Mutating an antibody Fv against a Dialister endonuclease domain-containing protein

The starting design is an antibody Fv that the modelling cannot place reliably on its target, an endonuclease domain-containing protein from Dialister (the sequence may be just one domain). All structures and binding effects here are computed, and none has been measured.

Target sequence: MIKNRPPVHPLLAERARYMRSHMTPEEKHLWYDFLKTCGYKFNRQYVLGTYIVDFYSPELKLIIEVDGRQHYDEEAREYDARRTAYAESFGLTVFRITNEQIHKNFPACCTIIKDMMEERYYLILSEDRKN

Starting design: VH: QVQLVQSGAEVKKPGASVKVSCKASGYTFSDDFINWVRQAPGQGLEWMGEIAFISGFAYYDEKFQGRVTMTRDTSISTAYMELSRLRSDDTAVYYCARQFGAELIGFDYWGQGTTVTVSS VL: DIQMTQSPSFLSASVGDRVTITCRASQSISNYVAWYQQKPEKAPKRLIYKASNLESGVPSRFSGSGSGTEFTLTISSLQPEDFATYYCQQLYYLPFTFGQGTKLEIK

Predicted structure:
Amino acid sequence: MIKNRPPVHPLLAERARYMRSHMTPEEKHLWYDFLKTCGYKFNRQYVLGTYIVDFYSPELKLIIEVDGRQHYDEEAREYDARRTAYAESFGLTVFRITNEQIHKNFPACCTIIKDMMEERYYLILSEDRKN
Amino acid sequence: QVQLVQSGAEVKKPGASVKVSCKASGYTFSDDFINWVRQAPGQGLEWMGEIAFISGFAYYDEKFQGRVTMTRDTSISTAYMELSRLRSDDTAVYYCARQFGAELIGFDYWGQGTTVTVSS
Amino acid sequence: DIQMTQSPSFLSASVGDRVTITCRASQSISNYVAWYQQKPEKAPKRLIYKASNLESGVPSRFSGSGSGTEFTLTISSLQPEDFATYYCQQLYYLPFTFGQGTKLEIK
Repeated sequence: MIKNRPPVHPLLAERARYMRSHMTPEEKHLWYDFLKTCGYKFNRQYVLGTYIVDFYSPELKLIIEVDGRQHYDEEAREYDARRTAYAESFGLTVFRITNEQIHKNFPACCTIIKDMMEERYYLILSEDRKN
Repeated sequence: QVQLVQSGAEVKKPGASVKVSCKASGYTFSDDFINWVRQAPGQGLEWMGEIAFISGFAYYDEKFQGRVTMTRDTSISTAYMELSRLRSDDTAVYYCARQFGAELIGFDYWGQGTTVTVSS
Repeated sequence: DIQMTQSPSFLSASVGDRVTITCRASQSISNYVAWYQQKPEKAPKRLIYKASNLESGVPSRFSGSGSGTEFTLTISSLQPEDFATYYCQQLYYLPFTFGQGTKLEIK
């Protein structure tokens, strides 16, 4: 459960609903061919404050972002840094992959994500036992 | 330097359509919401709609629903607004304006405007 | 639709004056307000975002305040280049409506 989560902004809720029914081919590939059946629950197009994140696992406290940008400039990097810092303020971890990585090396993407999911799982399990 | 460069002025007859383009210069559109705003002579600003550049999803003000279409071409970093069944009261300057990201903070860059004159 | 009502519609003031333009929303919109300056035959220029945050490069004589339904733009010491029309805009919910504008004339 996210501590002190702001109320869901109604415009962002509406945008998130549209985005769930209009996922990109790369988002569909990652979702249907891996995340949907990976063993952990992921929510698609999850509203967090003023941001909508692509995939979020409450159990893992993990966000996975599929980035469709062809070019990164300084403004894009600064925007991503703000999104990451905001998510981290709630105890979440953000992992970003590109459309190109999904297209050219999908098995490697899944392996990296799977390793990350296992690391997150054992970290959270260790923290829960201390409580 | 970020600039939004719009297509040139247009003179149209009632009943025609107009398509205005808006191209990013000095950067490439990405997480942008491209908004279209018009201003009739001597009047205030009127919001027409927006398009999310990556997804192509558009929302139109009710006043223009059925007459306006907003599209984009990701390969050339360009957004378009097309207004059909033009009337004389559609005479205005049409602006594109961007909001970068989902932060709901308004429009930091505006195109130079495209004058559309609708007359018989 | 959320209506934004500006007052006054026009304002005449002298260089050095403090001027205040107000904008009222028809419902609570928290701080989702932007303010724009538009000079004749030019595109609008954002001055303030999120009700009170000054845009980079905008002179410090400009300030914004308010939350909920009432918002103000203040110019603390009017300069000749501040002759323009000013607009507020709500960004709480679609459509992103503008106020009708305030034309500021310098005496």

Numbering runs sequentially along each chain rather than following an antibody scheme. Binder residues are marked VH or VL, and all others belong to the target. Each variant is made from, and compared with, the best design so far, which I call the template.

The first variant is VH T28M, in CDR-H1, where the uncertain pose leaves the threonine's partners unknown. This mutation is predicted to leave binding about where it was. The longer, greasier methionine does not settle the pose, and the template stays as it is.

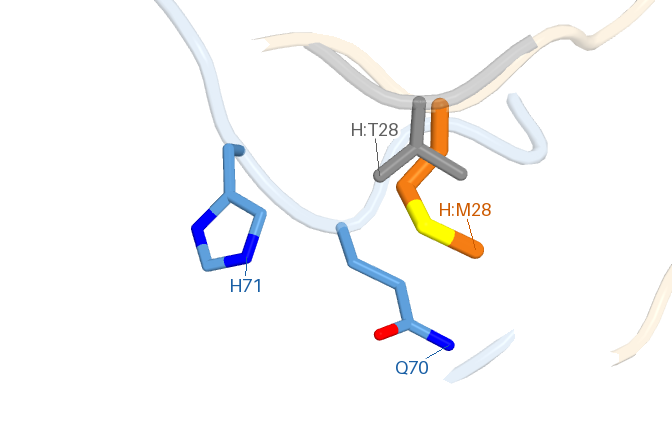
VH T28M near target Q70 and H71, with the old binder laid onto the new pose, the old side chain in gray, the new one in orange and target residues in blue. Here and below, any dashes link polar atoms that lie close in one sampled model; the text follows the consensus of the predictions, so the two can differ.

VH E103D shortens an acidic side chain in CDR-H3, again with no dependable contacts to start from. Incorporating it is expected to reduce affinity. The charge is unchanged, so reach or loop shape may matter, but the placement is too doubtful to say.

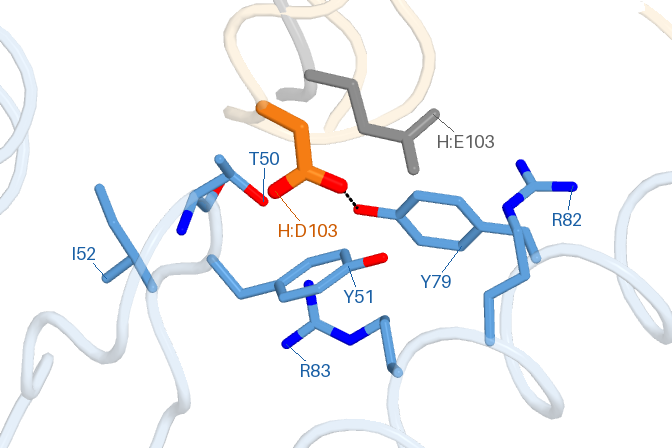
VH E103D with target T50, Y51, I52, Y79, R82 and R83.

VH D31T swaps a CDR-H1 carboxylate of unknown role for a neutral, branched side chain. This variant's predicted affinity is lower than the template's. Losing the charge could be responsible, though there are no trustworthy contacts to check that against.

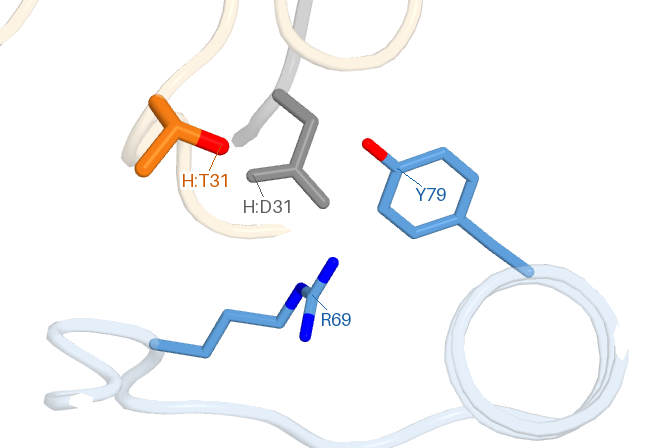
VH D31T with target R69 and Y79.

VL Y32A removes an aromatic ring from CDR-L1, its partners likewise unresolved. In the model, this impairs binding. Tyrosine offers a broad surface that alanine cannot replace, which is a plausible reason, but the pose remains uncertain.

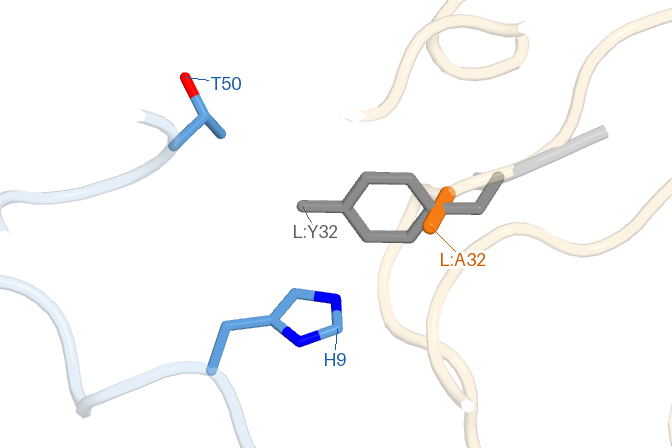
VL Y32A with target H9 and T50.

VH D31G+F100A strips a charge from CDR-H1 and a ring from CDR-H3, neither with an assigned partner. Incorporating the pair is predicted to reduce affinity. No clear binding mode emerges, and the two effects cannot be separated.

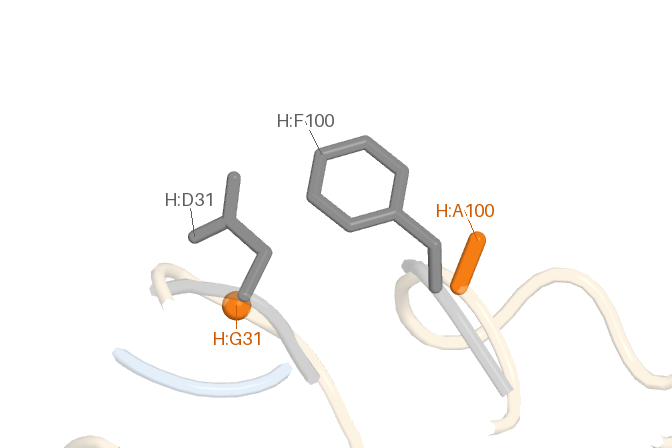
VH D31G+F100A, with the old binder laid onto the new pose and no target residue near enough to draw.

VH D31A+F33S trims two CDR-H1 side chains whose contacts are also undefined. Compared with the template, computed affinity is lower. The Fv still has no reliable placement to explain why. All three variants replacing VH D31 have lost ground, although only VH D31T tests that position alone.

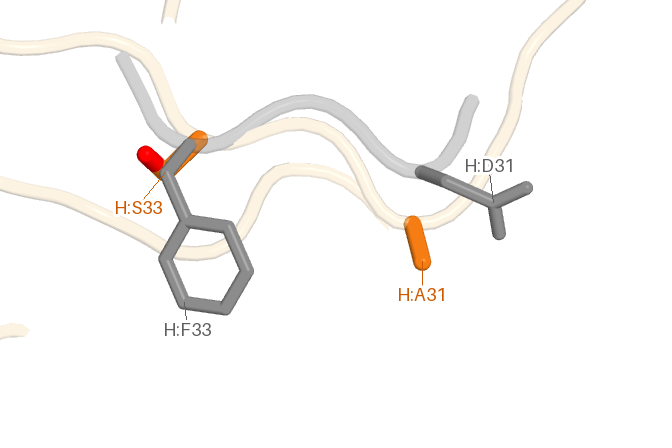
VH D31A+F33S, with the old binder laid onto the new pose and no target residue within drawing range.

VH L104P puts proline into CDR-H3 in place of a leucine with no established contacts. It is worth a look, because it improves predicted binding. The Fv now takes a credible pose, with the proline resting against target H9. Proline restricts the backbone, so it may hold the loop in a shape that fits this surface. VH L104P joins the template.

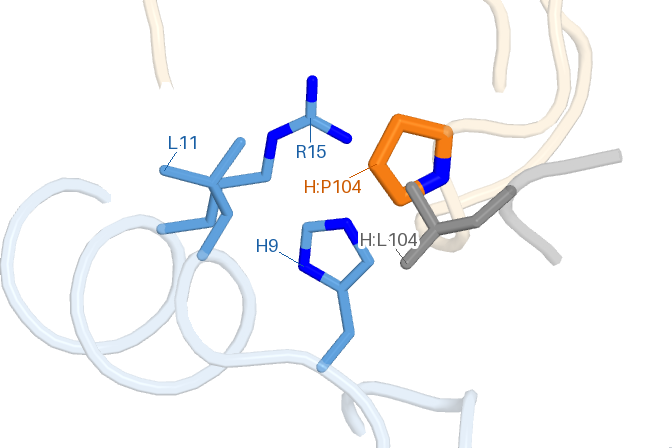
VH L104P with target H9, L11 and R15.

VH R98H changes the base of CDR-H3, where the arginine forms a salt bridge with target E75. Incorporating it is expected to reduce affinity sharply. The pose becomes uncertain again. Histidine is shorter and mostly uncharged at neutral pH, so it probably cannot keep an ion pair that helps anchor the loop. The arginine stays.

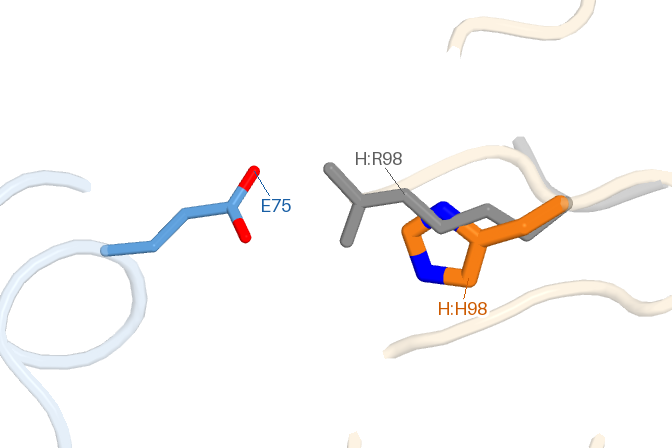
VH R98H with target E75, the variant laid onto the earlier design's pose.

VH T28S+F57A alters a threonine that grazes target H71 and a CDR-H2 phenylalanine that lies against target Y18. This variant's modelled affinity is higher than the template's. VH S28 only brushes target D73, while VH A57 nestles against target Y18, M19 and H22. Nearby, VH E50 gains a hydrogen bond to target Y18, VH Y59 meets the same ring, and VH I54 reaches target G68. In exchange, VH A102 leaves target I52 and VL L91 loses a backbone hydrogen bond to target H9.

Removing the bulky ring may let CDR-H2 sit closer to the target helix, though neither mutation is tested alone. Both are carried forward.

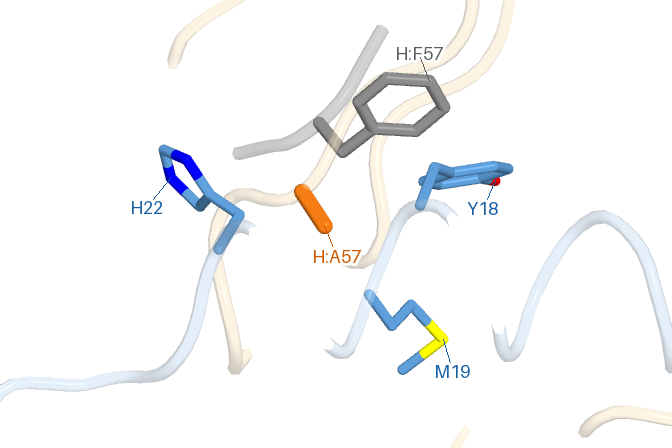
VH F57A with target Y18, M19 and H22.

VH Y59D replaces a tyrosine that hydrogen bonds to target E14 and leans on target Y18. The prediction is that it impairs binding. The aspartate puts a negative charge near target E14, and the pose shifts. VH D31 parts from target Y79, the VH E50 hydrogen bond and VH I54 contact just gained disappear, and the earlier VH A102 and VL L91 contacts return. Repulsion and lost aromatic packing are the likely causes, and the template keeps its tyrosine.

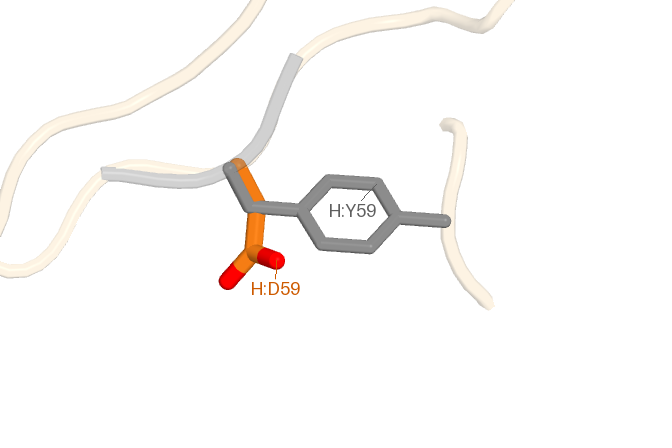
VH Y59D, with the old binder laid onto the new pose and no target residue close enough to show.

VH A102Y enlarges a CDR-H3 alanine that makes backbone hydrogen bonds with target R15 and Y79. Incorporating it is predicted to reduce affinity. The ring does find target M19, Y51 and I52, and the bond to target R15 survives, but the one to target Y79 goes. CDR-H2 also loses its hydrogen bond to target Y18 and its contacts with target G68 and M19. Making room for the ring seems to cost more than the added packing returns.

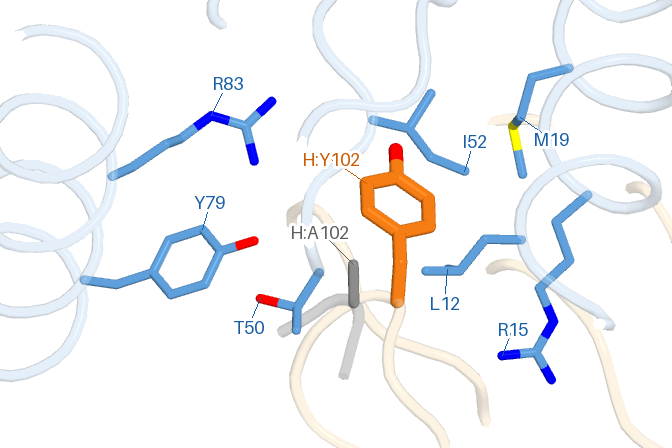
VH A102Y with target L12, R15, M19, T50, I52, Y79 and R83.

VH A57V+Y59I changes the alanine touching target Y18, M19 and H22 and the tyrosine touching target E14 and Y18. Computed affinity comes out below the template's. Valine keeps the alanine's partners and isoleucine still meets target Y18, but the hydrogen bond to target E14 is gone. So are those from VH E50 to target Y18 and VH Q99 to target R15, along with the VL L94 contact to target E14. The missing hydroxyl, the added branching or both could be at fault.

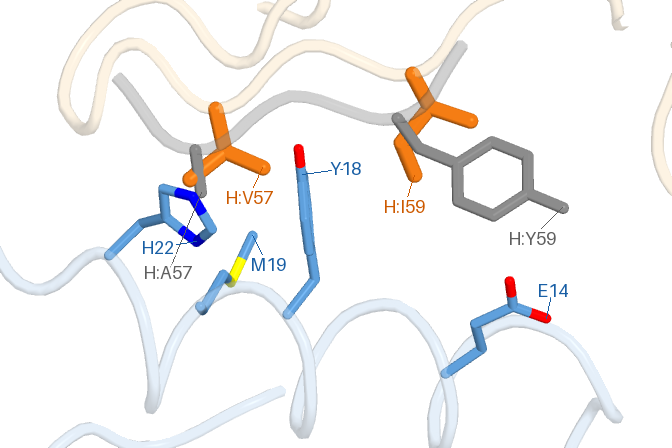
VH A57V+Y59I with target E14, Y18, M19 and H22.

VH A57L changes only that alanine beside target Y18, M19 and H22. It impairs binding in the model. Leucine touches just target Y18, as phenylalanine did, and the contacts that VH E50, VH I54 and VH Y59 gained with VH T28S+F57A are lost. This supports the idea that bulk here props CDR-H2 away from the helix, and alanine is retained.

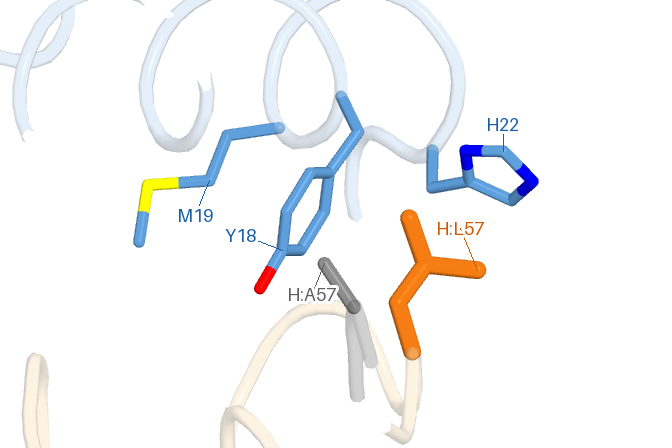
VH A57L with target Y18, M19 and H22.

VL F96L shrinks a CDR-L3 residue that presses against target L11. Incorporating it is expected to boost affinity greatly. The leucine only skims target L11, while VH E50 adds packing against target Y18 and VH Q99 loses its hydrogen bond to target R15. Those contacts hardly explain so large a gain. One possibility is that the smaller side chain relieves crowding where VH and VL meet the target. This variant becomes the template.

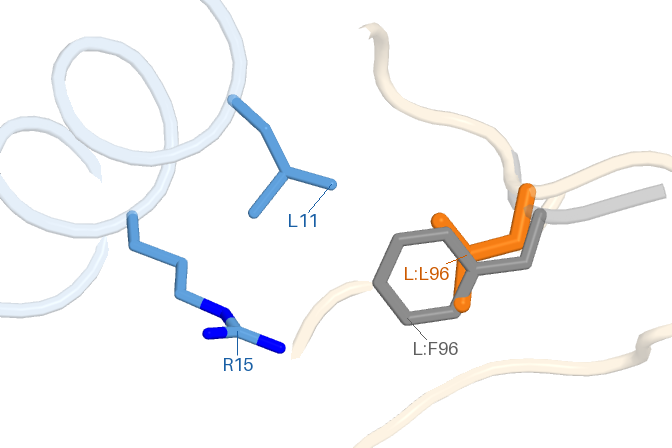
VL F96L with target L11 and R15.

VH F33D + VL L94F replaces a phenylalanine lying against target R15 and M19 and a leucine touching target L11, E14 and Y18. Predicted affinity is far lower than the template's. VH D33 forms a salt bridge with target R15, VL F94 contacts target L11, E14 and R15 but not Y18, and VL L96 sits more firmly on target L11. Meanwhile VH E50 loses its hold on target Y18, and VH A57 leaves target M19. The new ion pair apparently cannot make up for the disturbed packing, though the blame cannot be assigned to either mutation alone.

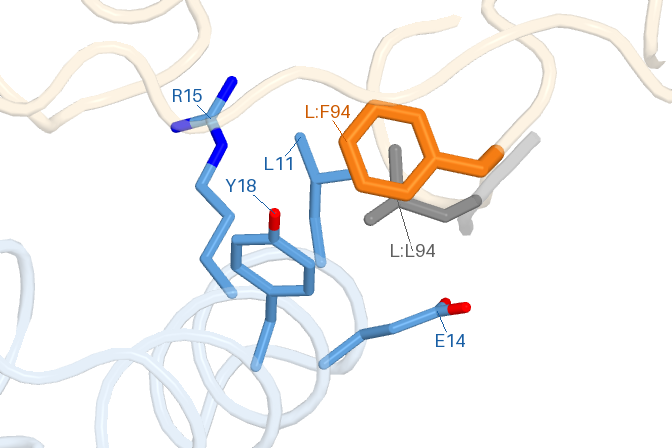
VL L94F with target L11, E14, R15 and Y18.

The best design overall carries VH T28S+F57A+L104P and VL F96L. It has a confidently modelled interface and is predicted to bind far better than the start.

Final design: VH: QVQLVQSGAEVKKPGASVKVSCKASGYSFSDDFINWVRQAPGQGLEWMGEIAFISGAAYYDEKFQGRVTMTRDTSISTAYMELSRLRSDDTAVYYCARQFGAEPIGFDYWGQGTTVTVSS VL: DIQMTQSPSFLSASVGDRVTITCRASQSISNYVAWYQQKPEKAPKRLIYKASNLESGVPSRFSGSGSGTEFTLTISSLQPEDFATYYCQQLYYLPLTFGQGTKLEIK

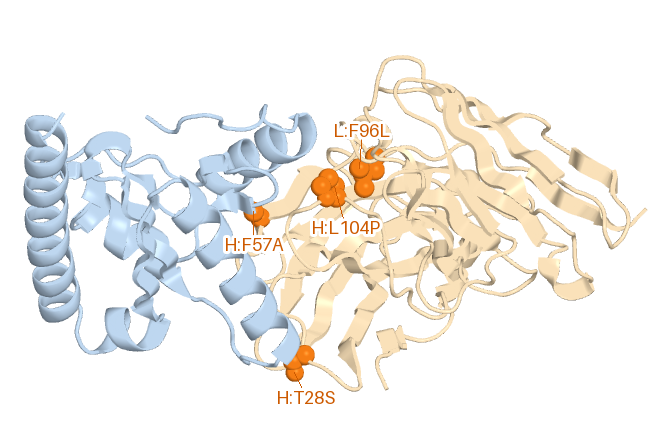
The final complex, with the target in pale blue, the binder in pale orange and side chains that differ from the start as orange spheres.

The predictions favor a binder that fits closely along the target helix from P10 to M19. At one end, target H9, P10 and L11 take aromatic and nonpolar partners, supplied by VL Y32, VL Y92, VL Y93, VL L94 and VH P104. Further along, they favor rings at VH F33 over target R15 and M19 and at VH Y59 beside target E14 and Y18. The acidic VH E50 pairs with target R15 and hydrogen bonds to target Y18, a bond that several weaker variants lose. Beyond this helix, keep the complementary charges of VH R98 with target E75 and VH D31 with target R69, along with the VH F100 ring against target E75 and Y79.

The models also prefer modest side chains beside these contacts: alanine at VH 57 and VH 102, proline at VH 104 and leucine at VL 96. They disfavor extra bulk at VH 57 or VH 102, an acid facing target E14, shortening VH E103 near target T50, and removing the VL Y32 ring. Above all, they favor keeping CDR-H2 seated around target Y18 over adding a local contact that disturbs it.